The starting design is an antibody Fv directed against a bacterial Ada DNA repair metal-binding domain-containing protein, of which the sequence below may represent one domain. Nothing here has been measured experimentally: structures and binding effects alike are computational predictions.

Target sequence: MELLRSDGARWNAMVNKRLDGLDPFVIAVRTTGIYCRVGCPARTPHRENIVFMDSAGQAREAGFRACKRCRPDAGDLSPWRSARDR

Starting Fv sequence: VH: EVQLVESGGGLVQPGGSLRLSCVASGLDFDGYKMSWVRQAPGKGLEWVSAIAVRGKYIYYSDSVKGRFTISRDSSMNTLYLQMDSLRVEDTAVYFCARDYDDPDSDDDSDVQALGYWGQGTLVTVSS VL: QSVVTQPPSVSAAPGQKVTISCSGGSFISDSTGVSWYQQLPGTAPKLLIYDDSKRPSGIPDRFSGSKSGTSATLDITGLQTGDEADYYCGTWSERRLIYVFGGGTKLTVL

The predicted pose of the binder on its target:
């Protein structure tokens, strides 16, 4: 369970834009105050500025706001896909 | 209508203290990084400090680290800067600012630009 | 000295174009987005450009920005006397966890 939620596994899922075998999570950025879904087209922050969180609700309660581009607070936490890729 | 209004500036002797306040109105305060930026008379802009995520993450320039403390009160929409051990070199107009978020865009949210500024409050450190 | 360098001054006649440079090595090349600010005499700075080249609502398109390598530029076309101001570039450093302004450029419209 914790290996499926480890920061290393979540980092790899983020850089590969895939959730293979992981529970969904959000990517919170301490320097912008924004949380995103996996695959968000926004610039990838430095690893040390990322806080991985289990849910949109956890991120919101911690004080982060939802990214307007990838909208991690809308529906499930599947990786972001452009309108063209849908 | 977005407004940021600074107050608390004044004349203080070296080694003294001041507390600046910045009250926000007409703008979403929660979830946005807030900054202090100063400008010495006749000089350029110098970023001083920022606070993000309801105060959980705090950043300082090296010039003020250990002497200044940034804080916020979300219930009062107010940003603070406690300035201790003041030096003549701290003489400046102090602006508060909030990160930009384009109200006319629905997909542009990772901006790290100072989009909203107050008018500033003058701090003079002099014997 | 700012680690991000701008020319101290530029000037041009009304109707002409100026280009203001912002040079900062890795502060610019690794930037998460370069911003430009206009400061009219006696006033607070105003955001002109964010994310290298985007304009906030209300900023006319005669102001434009770009970034290439270790430099960013602000172009102002159709100069007006009301453009006389100080101009600053700025960027957040994700590595250093600080915001950095350029040294500023005084624009004179002759």
């Amino acid at each position: 369970m914790e290996l499926l939620r480890s920061d290393g596994a979540r980092w790899n899922a983020m850089v590969n834009k895939r959730l293979d075998g992981l529970d969904p999570f959000v990517i919170a950025v301490r320097t912008t105050g924004i949380y995103c879904r996996v695959g968000c087209p926004a610039r990838t922050p430095h690893r040390e500025n990322i806080v991985f969180m289990d849910s949109a609700g956890q991120a919101r309660e911690a004080g982060f706001r939802a990214c307007k581009r990838c909208r991690p607070d809308a529906g499930d936490l599947s990786p972001w896909r452009s309108a063209r890729d849908r | 209508e977005v407004q940021l209004v600074e107050s608390g500036g004044g004349l203080v002797q070296p080694g003294g203290s001041l507390r600046l306040s910045c009250v926000a109105s007409g703008l979403d305060f929660d979830g946005y990084k807030m900054s202090w930026v100063r400008q010495a008379p006749g000089k350029g802009l110098e970023w001083v400090s920022a606070i993000a995520v309801r105060g959980k993450y705090i950043y300082y320039s090296d010039s003020v680290k250990g002497r200044f403390t940034i804080s916020r009160d979300s219930s009062m929409n107010t940003l603070y800067l406690q300035m201790d051990s003041l030096r003549v070199e701290d003489t400046a107009v102090y602006f508060c600012a909030r990160d930009y978020d384009d109200p006319d865009s629905d997909d542009d949210s990772d901006v790290q630009a100072l989009g909203y500024w107050g008018q500033g409050t003058l701090v003079t450190v002099s014997s | 000295q700012s680690v991000v360098t701008q020319p101290p001054s530029v000037s041009a006649a009304p109707g002409q174009k100026v280009t203001i440079s912002c040079s900062g090595g890795s502060f610019i090349s690794d930037s998460t987005g370069v911003s430009w600010y206009q400061q009219l005499p006696g006033t607070a700075p105003k955001l002109l450009i964010y994310d290298d080249s985007k304009r906030p609502s209300g900023i006319p398109d005669r102001f434009s920005g770009s970034k290439s390598g270790t430099s960013a530029t602000l172009d102002i076309t159709g100069l007006q006397t009301g453009d006389e101001a100080d101009y600053y570039c700025g960027t957040w450093s994700e590595r250093r966890l600080i915001y950095v302004f350029g040294g500023g450029t005084k624009l004179t419209v002759l």

Residues are numbered sequentially along each chain, not by an antibody convention. The Fv sits mainly on target loops rich in basic residues. The acidic CDR-H3 faces target Arg43, Lys68, Arg69 and Arg71, while CDR-H1 meets Arg65. CDR-H2 lies against target Arg30, Gly63 and Phe64, CDR-L1 reaches Arg43, and CDR-L3 covers Thr31, His46 and Asn49. Each design is built on, and compared with, the best so far, called the reference.

## Design 1: light-chain Gly33→Asp

In the light-chain Gly33→Asp variant, the predicted hold on the target is far weaker. This CDR-L1 glycine lies at the edge of target Arg43, where an acid might seem complementary. Yet the variant cannot be placed on the target with confidence. The loop may need glycine's small size or backbone freedom.

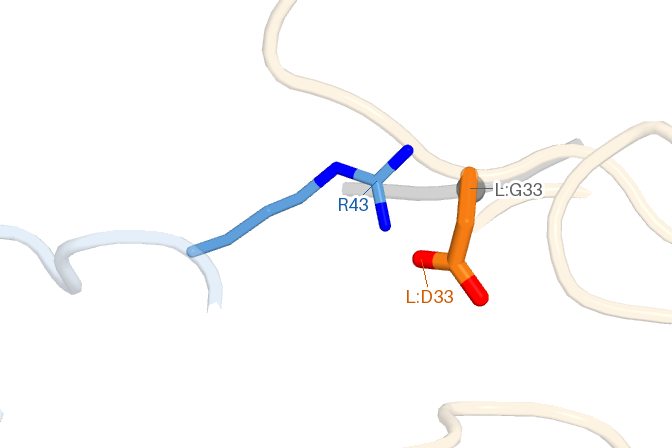
Light-chain Gly33→Asp near target Arg43, with the old residue in gray, the new in orange and the target's residues in blue. Each close-up shows one of several predicted models, with close polar atoms joined by dashes; a bond that most other predictions lack is treated as absent in the text.

## Design 2: heavy-chain Ala52→Val

Heavy-chain Ala52→Val has a favorable effect on predicted binding. In CDR-H2, alanine only grazes target Arg30, whereas valine lightly touches the whole stretch from Arg30 to Gly33. Light-chain Thr32 also gains packing against target Arg43. The branched side chain probably fills spare room beside the target loop. This design becomes the reference.

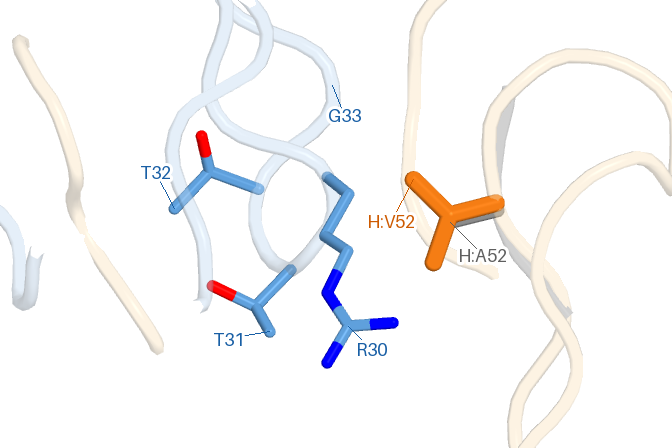
Heavy-chain Ala52→Val beside target Arg30, Thr31, Thr32 and Gly33.

## Design 3: heavy-chain Val111→Ala

Introduced into the binder, heavy-chain Val111→Ala leaves the computed affinity about the same. Neither side chain keeps a steady contact with the target from this CDR-H3 position, consistent with two methyl groups being dispensable. The reference stays as it is.

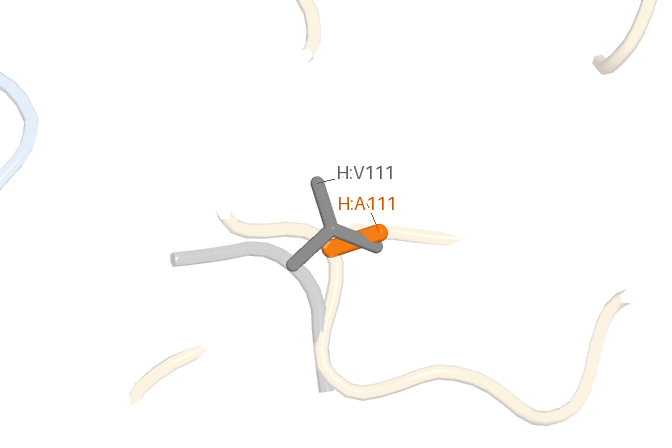
Heavy-chain Val111→Ala, with no target residue close enough to be drawn.

## Design 4: heavy-chain Val111→Ala/light-chain Ser93→Asp

Following heavy-chain Val111→Ala/light-chain Ser93→Asp, the target is expected to be bound better than by the reference. Heavy-chain Ala111 now packs against target Thr32, although light-chain position 93, in CDR-L3, remains without steady contact. Heavy-chain Asp99 gains a salt bridge to target Arg65. Target Arg43 trades its packing with light-chain Thr32 for a salt bridge to light-chain Asp52 and a hydrogen bond to the backbone of light-chain Asp30.

Since the alanine alone is neutral, the aspartate appears to contribute, perhaps by adjusting the loops or adding negative charge near a basic target. Whether it needs the alanine is untested. Both substitutions enter the reference.

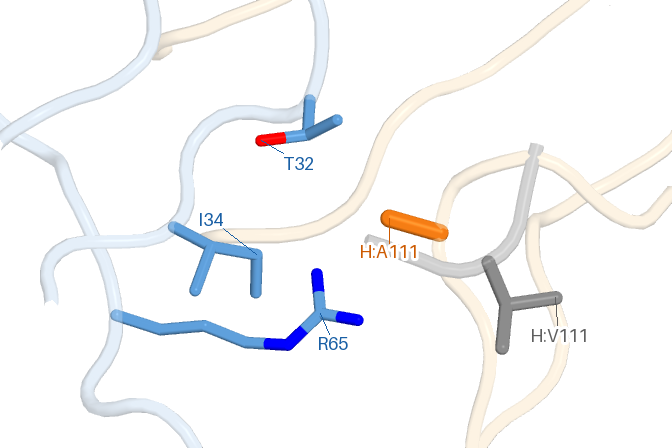
Heavy-chain Val111→Ala with target Thr32, Ile34 and Arg65.

## Design 5: heavy-chain Tyr100→Arg/light-chain Leu97→Arg

Heavy-chain Tyr100→Arg/light-chain Leu97→Arg impairs predicted binding. Heavy-chain position 100, in CDR-H3, only brushes target Arg65 with either residue. In CDR-L3, leucine lightly touches target Thr31 and Asn49; arginine hydrogen-bonds to Asn49 and the Glu48 backbone, but approaches the like charge of Arg30. Light-chain Asp30 loses its bond to target Arg43, and light-chain Glu94 its packing on target Thr31. Added positive charge plausibly outweighs the new bonds, though neither substitution can be blamed individually.

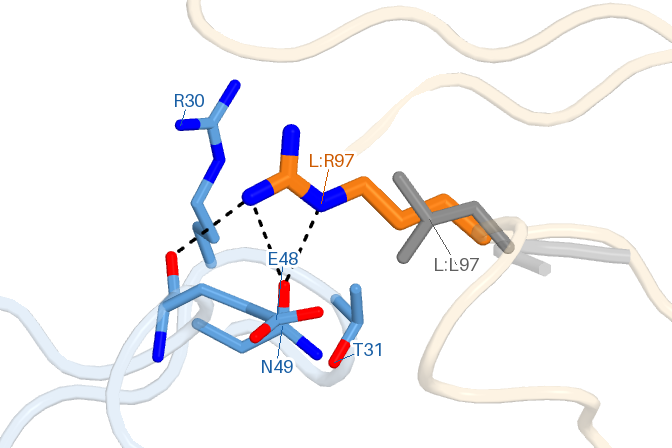
Light-chain Leu97→Arg among target Arg30, Thr31, Glu48 and Asn49.

## Design 6: heavy-chain Arg54→Gly

In the heavy-chain Arg54→Gly variant, the modelled hold on the target is weaker. This CDR-H2 arginine packs against target Gly63, just beyond a helix, and glycine leaves no steady contact there. The salt bridge from heavy-chain Asp99 to target Arg65 also disappears. The long side chain may help seat this edge of the interface.

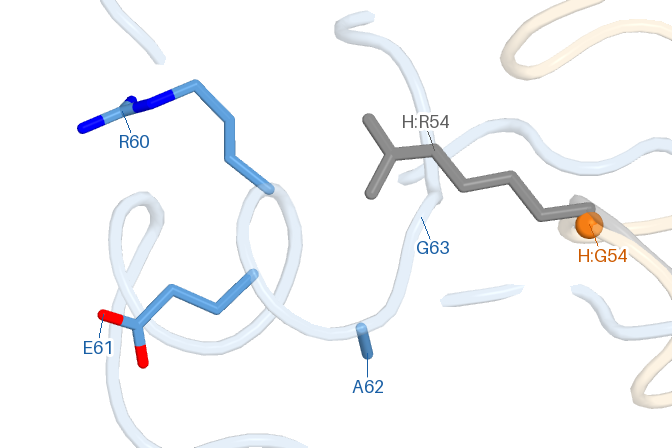
Heavy-chain Arg54→Gly beside target Arg60, Glu61, Ala62 and Gly63.

## Design 7: light-chain Leu97→Asn

Light-chain Leu97→Asn has essentially no effect on predicted binding. Asparagine turns a glancing contact into a hydrogen bond with target Asn49. However, hydrogen bonds from heavy-chain Tyr59 to target Arg30 and from light-chain Thr32 to target Arg43 are lost, as is the packing of light-chain Glu94 on target Thr31. Gains and losses may cancel, and leucine is retained.

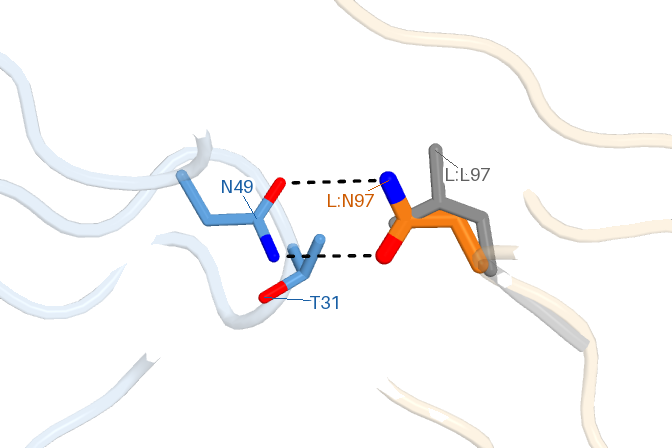
Light-chain Leu97→Asn near target Thr31 and Asn49.

## Design 8: heavy-chain Asp107→Glu

With heavy-chain Asp107→Glu, the computed affinity is roughly conserved. In the reference this CDR-H3 residue only skims target Lys68, and glutamate does the same. The charge is preserved and the extra methylene finds no new partner, so aspartate stays.

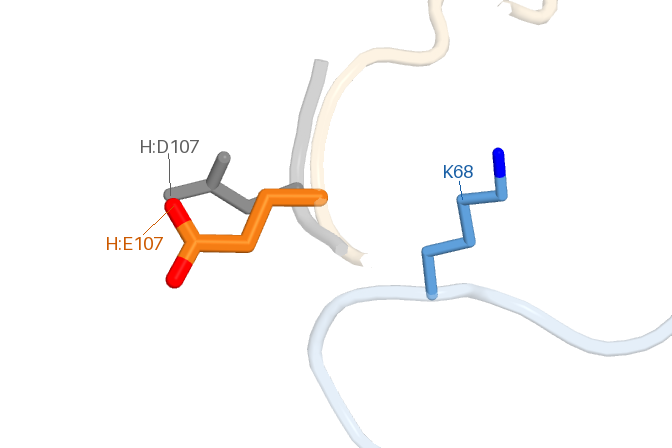
Heavy-chain Asp107→Glu near target Lys68.

## Design 9: light-chain Thr32→Ile

Following light-chain Thr32→Ile, the target is predicted to be bound less well than by the reference. The backbone of this CDR-L1 threonine hydrogen-bonds to target Arg43, whereas isoleucine makes no steady contact. Light-chain Glu94 gains a bond to the target His46 backbone, but heavy-chain Val52, Asp99 and Ala111 lose contacts with target Thr31, Arg65 and Thr32, respectively. A larger, nonpolar side chain may displace the loop and disturb the wider fit.

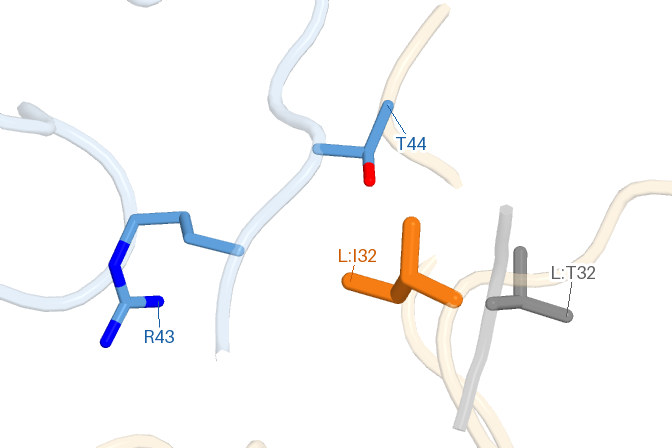
Light-chain Thr32→Ile beside target Arg43 and Thr44.

## Design 10: light-chain Glu94→Gln

Light-chain Glu94→Gln, though conservative in shape, lowers the expected affinity. The CDR-L3 glutamate hydrogen-bonds to target Thr31 and Asn49 and packs on Thr31 and His46. Glutamine keeps the His46 packing and its own backbone bond to Asn49, but turns toward Pro45 and the backbone of Thr44 and His46. Both CDR-L1 hydrogen bonds to target Arg43 are lost, along with the heavy-chain Asp99 salt bridge. A carboxylate, which accepts hydrogen bonds through both oxygens, seems better suited than an amide to bridging target Thr31 and Asn49.

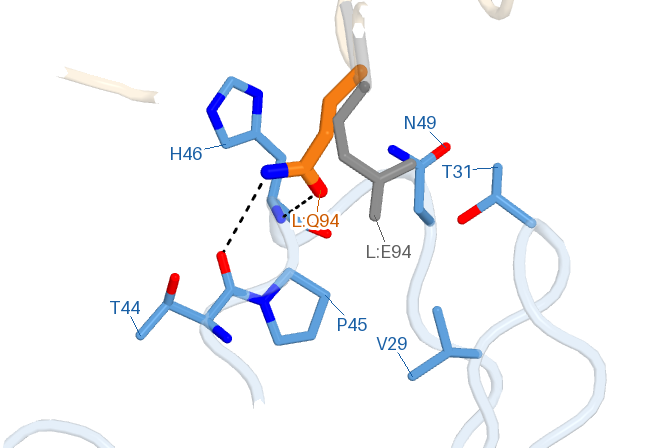
Light-chain Glu94→Gln with target Thr31, Thr44, Pro45, His46 and Asn49.

## Design 11: light-chain Gly33→Lys/Glu94→Lys

In the light-chain Gly33→Lys/Glu94→Lys variant, the predicted hold on the target is far weaker. Light-chain Lys33 makes no steady contact, and light-chain Lys94 exchanges the side-chain bonds to target Thr31 and Asn49 for one to the Thr44 backbone. Light-chain Asp30, Thr32 and Asp51 all lose interactions with target Arg43. New salt bridges from heavy-chain Asp107 and Asp108 to target Arg69 and Arg43 evidently do not compensate. Both positions have already proved sensitive, so either lysine could be responsible.

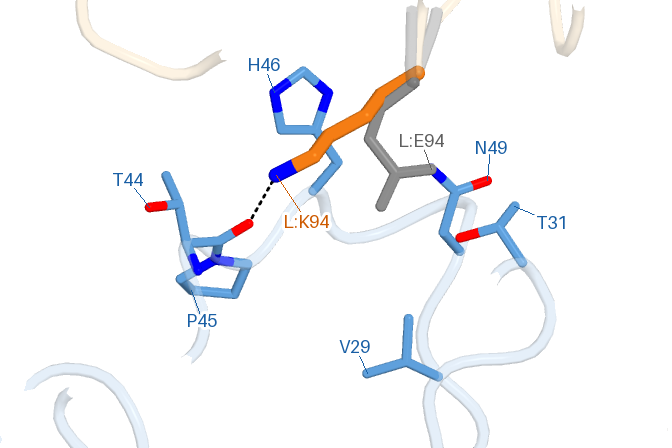
Light-chain Glu94→Lys with target Thr31, Thr44, His46 and Asn49.

## Design 12: heavy-chain Val53→Met

Heavy-chain Val53→Met is strongly unfavorable for modelled binding. The CDR-H2 valine packs on target Gly63 and Phe64, and methionine extends this to Gly33 and Ala62. Its neighbors pay for that reach: heavy-chain Val52 loses its packing on target Thr31 and Thr32, and heavy-chain Arg54 comes away from target Gly63. The longer side chain probably props the loop off the surface.

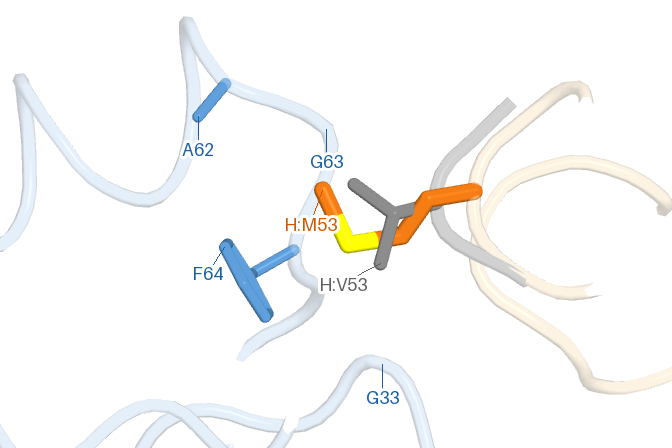
Heavy-chain Val53→Met against target Gly33, Ala62, Gly63 and Phe64.

## Design 13: light-chain Thr32→Ser

Introducing light-chain Thr32→Ser compromises the computed affinity. Serine keeps the hydroxyl, but the backbone bond to target Arg43 fades to a marginal contact. The salt bridges of light-chain Asp52 and heavy-chain Asp99 are lost, as is light-chain Glu94 packing on target Thr31. Together with the isoleucine result, this suggests that the loop needs both threonine's branching and its polarity. The backbone bond is unlikely to be the whole explanation, since design 7 loses it without net cost.

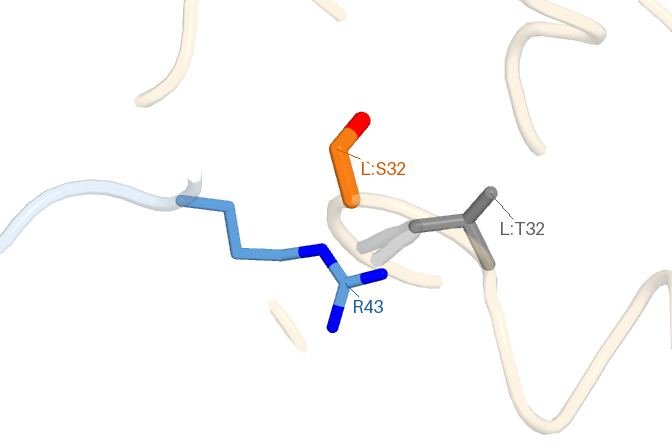
Light-chain Thr32→Ser near target Arg43.

## Design 14: heavy-chain Tyr59→Asn

Following heavy-chain Tyr59→Asn, the target is expected to be bound far less well than by the reference. The CDR-H2 tyrosine hydrogen-bonds to the target Arg30 backbone and packs on Thr31; asparagine, apparently too short, does neither. Heavy-chain Lys33, Val52 and Asp99 also lose contacts, despite gains by heavy-chain Asp107 and Asp108. The aromatic ring probably supports the surrounding fit against the target's threonine pair.

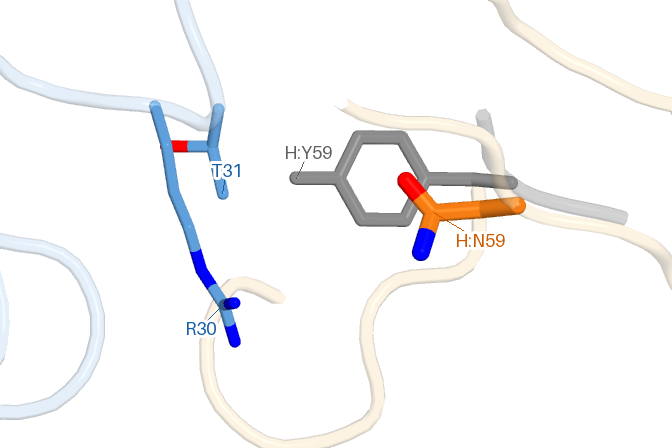
Heavy-chain Tyr59→Asn beside target Arg30 and Thr31.

## Design 15: heavy-chain Arg54→Leu/light-chain Glu94→Lys

Heavy-chain Arg54→Leu/light-chain Glu94→Lys severely impairs predicted binding. Leucine fails to keep the contact with target Gly63, and lysine retains only a brush with target His46. Heavy-chain Lys33, Val52 and Tyr59 lose contacts with target Thr31 or Thr32, while heavy-chain Tyr57 gains packing on target Val51 and Phe64. The Fv appears to shift on the target, but the two substitutions' shares cannot be separated.

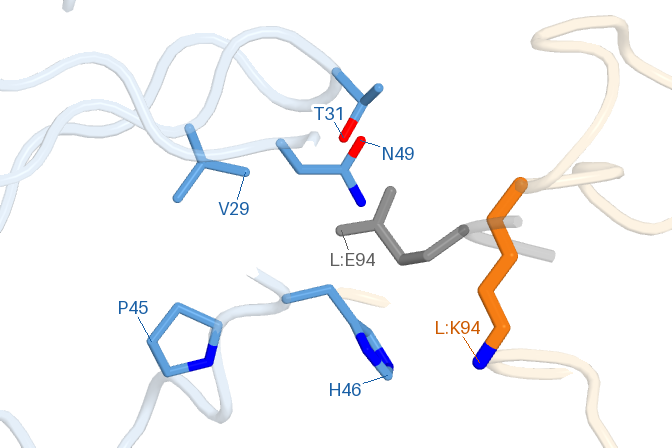
Light-chain Glu94→Lys with target Thr31, Pro45, His46 and Asn49.

## Design 16: heavy-chain Arg54→Asn

In the heavy-chain Arg54→Asn variant, the computed hold on the target is weaker. Asparagine scarcely reaches target Gly63 and, as with glycine, the salt bridge from heavy-chain Asp99 to target Arg65 is lost, despite new contacts in CDR-H3 and CDR-L3. Every replacement tried here is shorter than arginine and uncharged, so length, charge or both may matter.

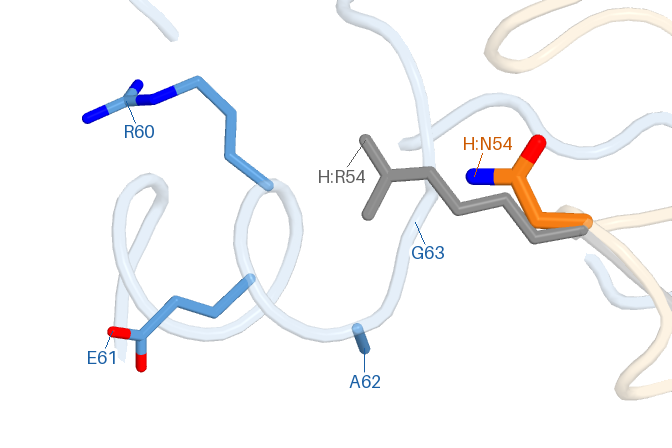
Heavy-chain Arg54→Asn beside target Arg60, Glu61, Ala62 and Gly63.

## Design 17: heavy-chain Tyr57→Arg/Asp99→Thr

Heavy-chain Tyr57→Arg/Asp99→Thr is strongly unfavorable for predicted binding. In CDR-H2, arginine still packs on target Arg30 as tyrosine does, but now sets two positive charges together. In CDR-H3, threonine cannot form the salt bridge to target Arg65. Heavy-chain Val52 and light-chain Asp30 lose contacts, while heavy-chain Arg54, Asp108 and Gln112 gain others. Both substitutions plausibly worsen charge complementarity, although neither is tested alone.

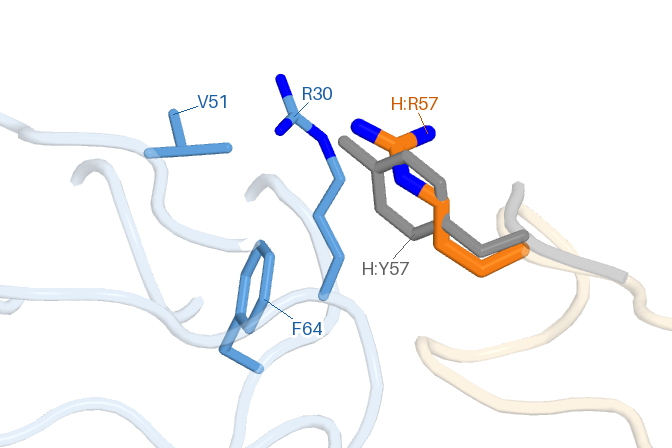
Heavy-chain Tyr57→Arg with target Arg30, Val51 and Phe64.

## The final design and what the target favors

The best design overall is design 4, carrying heavy-chain Ala52→Val/Val111→Ala and light-chain Ser93→Asp. It is predicted to bind far better than the starting Fv, with a confidently modelled interface.

Final Fv sequence: VH: EVQLVESGGGLVQPGGSLRLSCVASGLDFDGYKMSWVRQAPGKGLEWVSAIVVRGKYIYYSDSVKGRFTISRDSSMNTLYLQMDSLRVEDTAVYFCARDYDDPDSDDDSDAQALGYWGQGTLVTVSS VL: QSVVTQPPSVSAAPGQKVTISCSGGSFISDSTGVSWYQQLPGTAPKLLIYDDSKRPSGIPDRFSGSKSGTSATLDITGLQTGDEADYYCGTWDERRLIYVFGGGTKLTVL

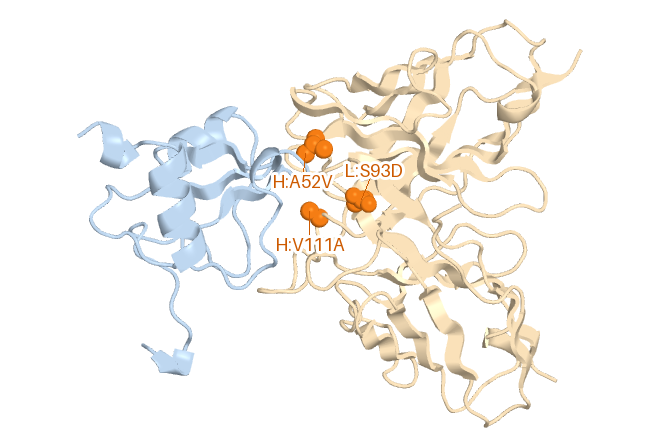
The final complex, with the target in pale blue, the binder in pale orange and the side chains that differ from the start as orange spheres.

The predictions favor a close fit around target Arg30, Thr31 and Thr32, provided by valine at heavy-chain position 52, tyrosine at 59 and a carboxylate at light-chain position 94 that also reaches target Asn49. Against target Gly63 and Phe64, they favor a compact hydrophobic residue at heavy-chain position 53 and a long arginine at 54.

The target's basic residues are met by acids: heavy-chain Asp99 and Asp101 pair with target Arg65 and Lys68, and light-chain Asp51 and Asp52 with target Arg43. Beside that last arginine, the predictions favor keeping light-chain Thr32 and Gly33, as even an acid is poorly tolerated in place of the glycine. Heavy-chain positions 107 and 111 and light-chain position 97 accept the modest changes tried.

The predictions disfavor lengthening heavy-chain Val53, shortening heavy-chain Arg54 or Tyr59, and neutralizing light-chain Glu94. Every design that adds lysine or arginine also fares worse, although each carries two substitutions. Above all, new contacts seem to help only when the existing fit around them survives.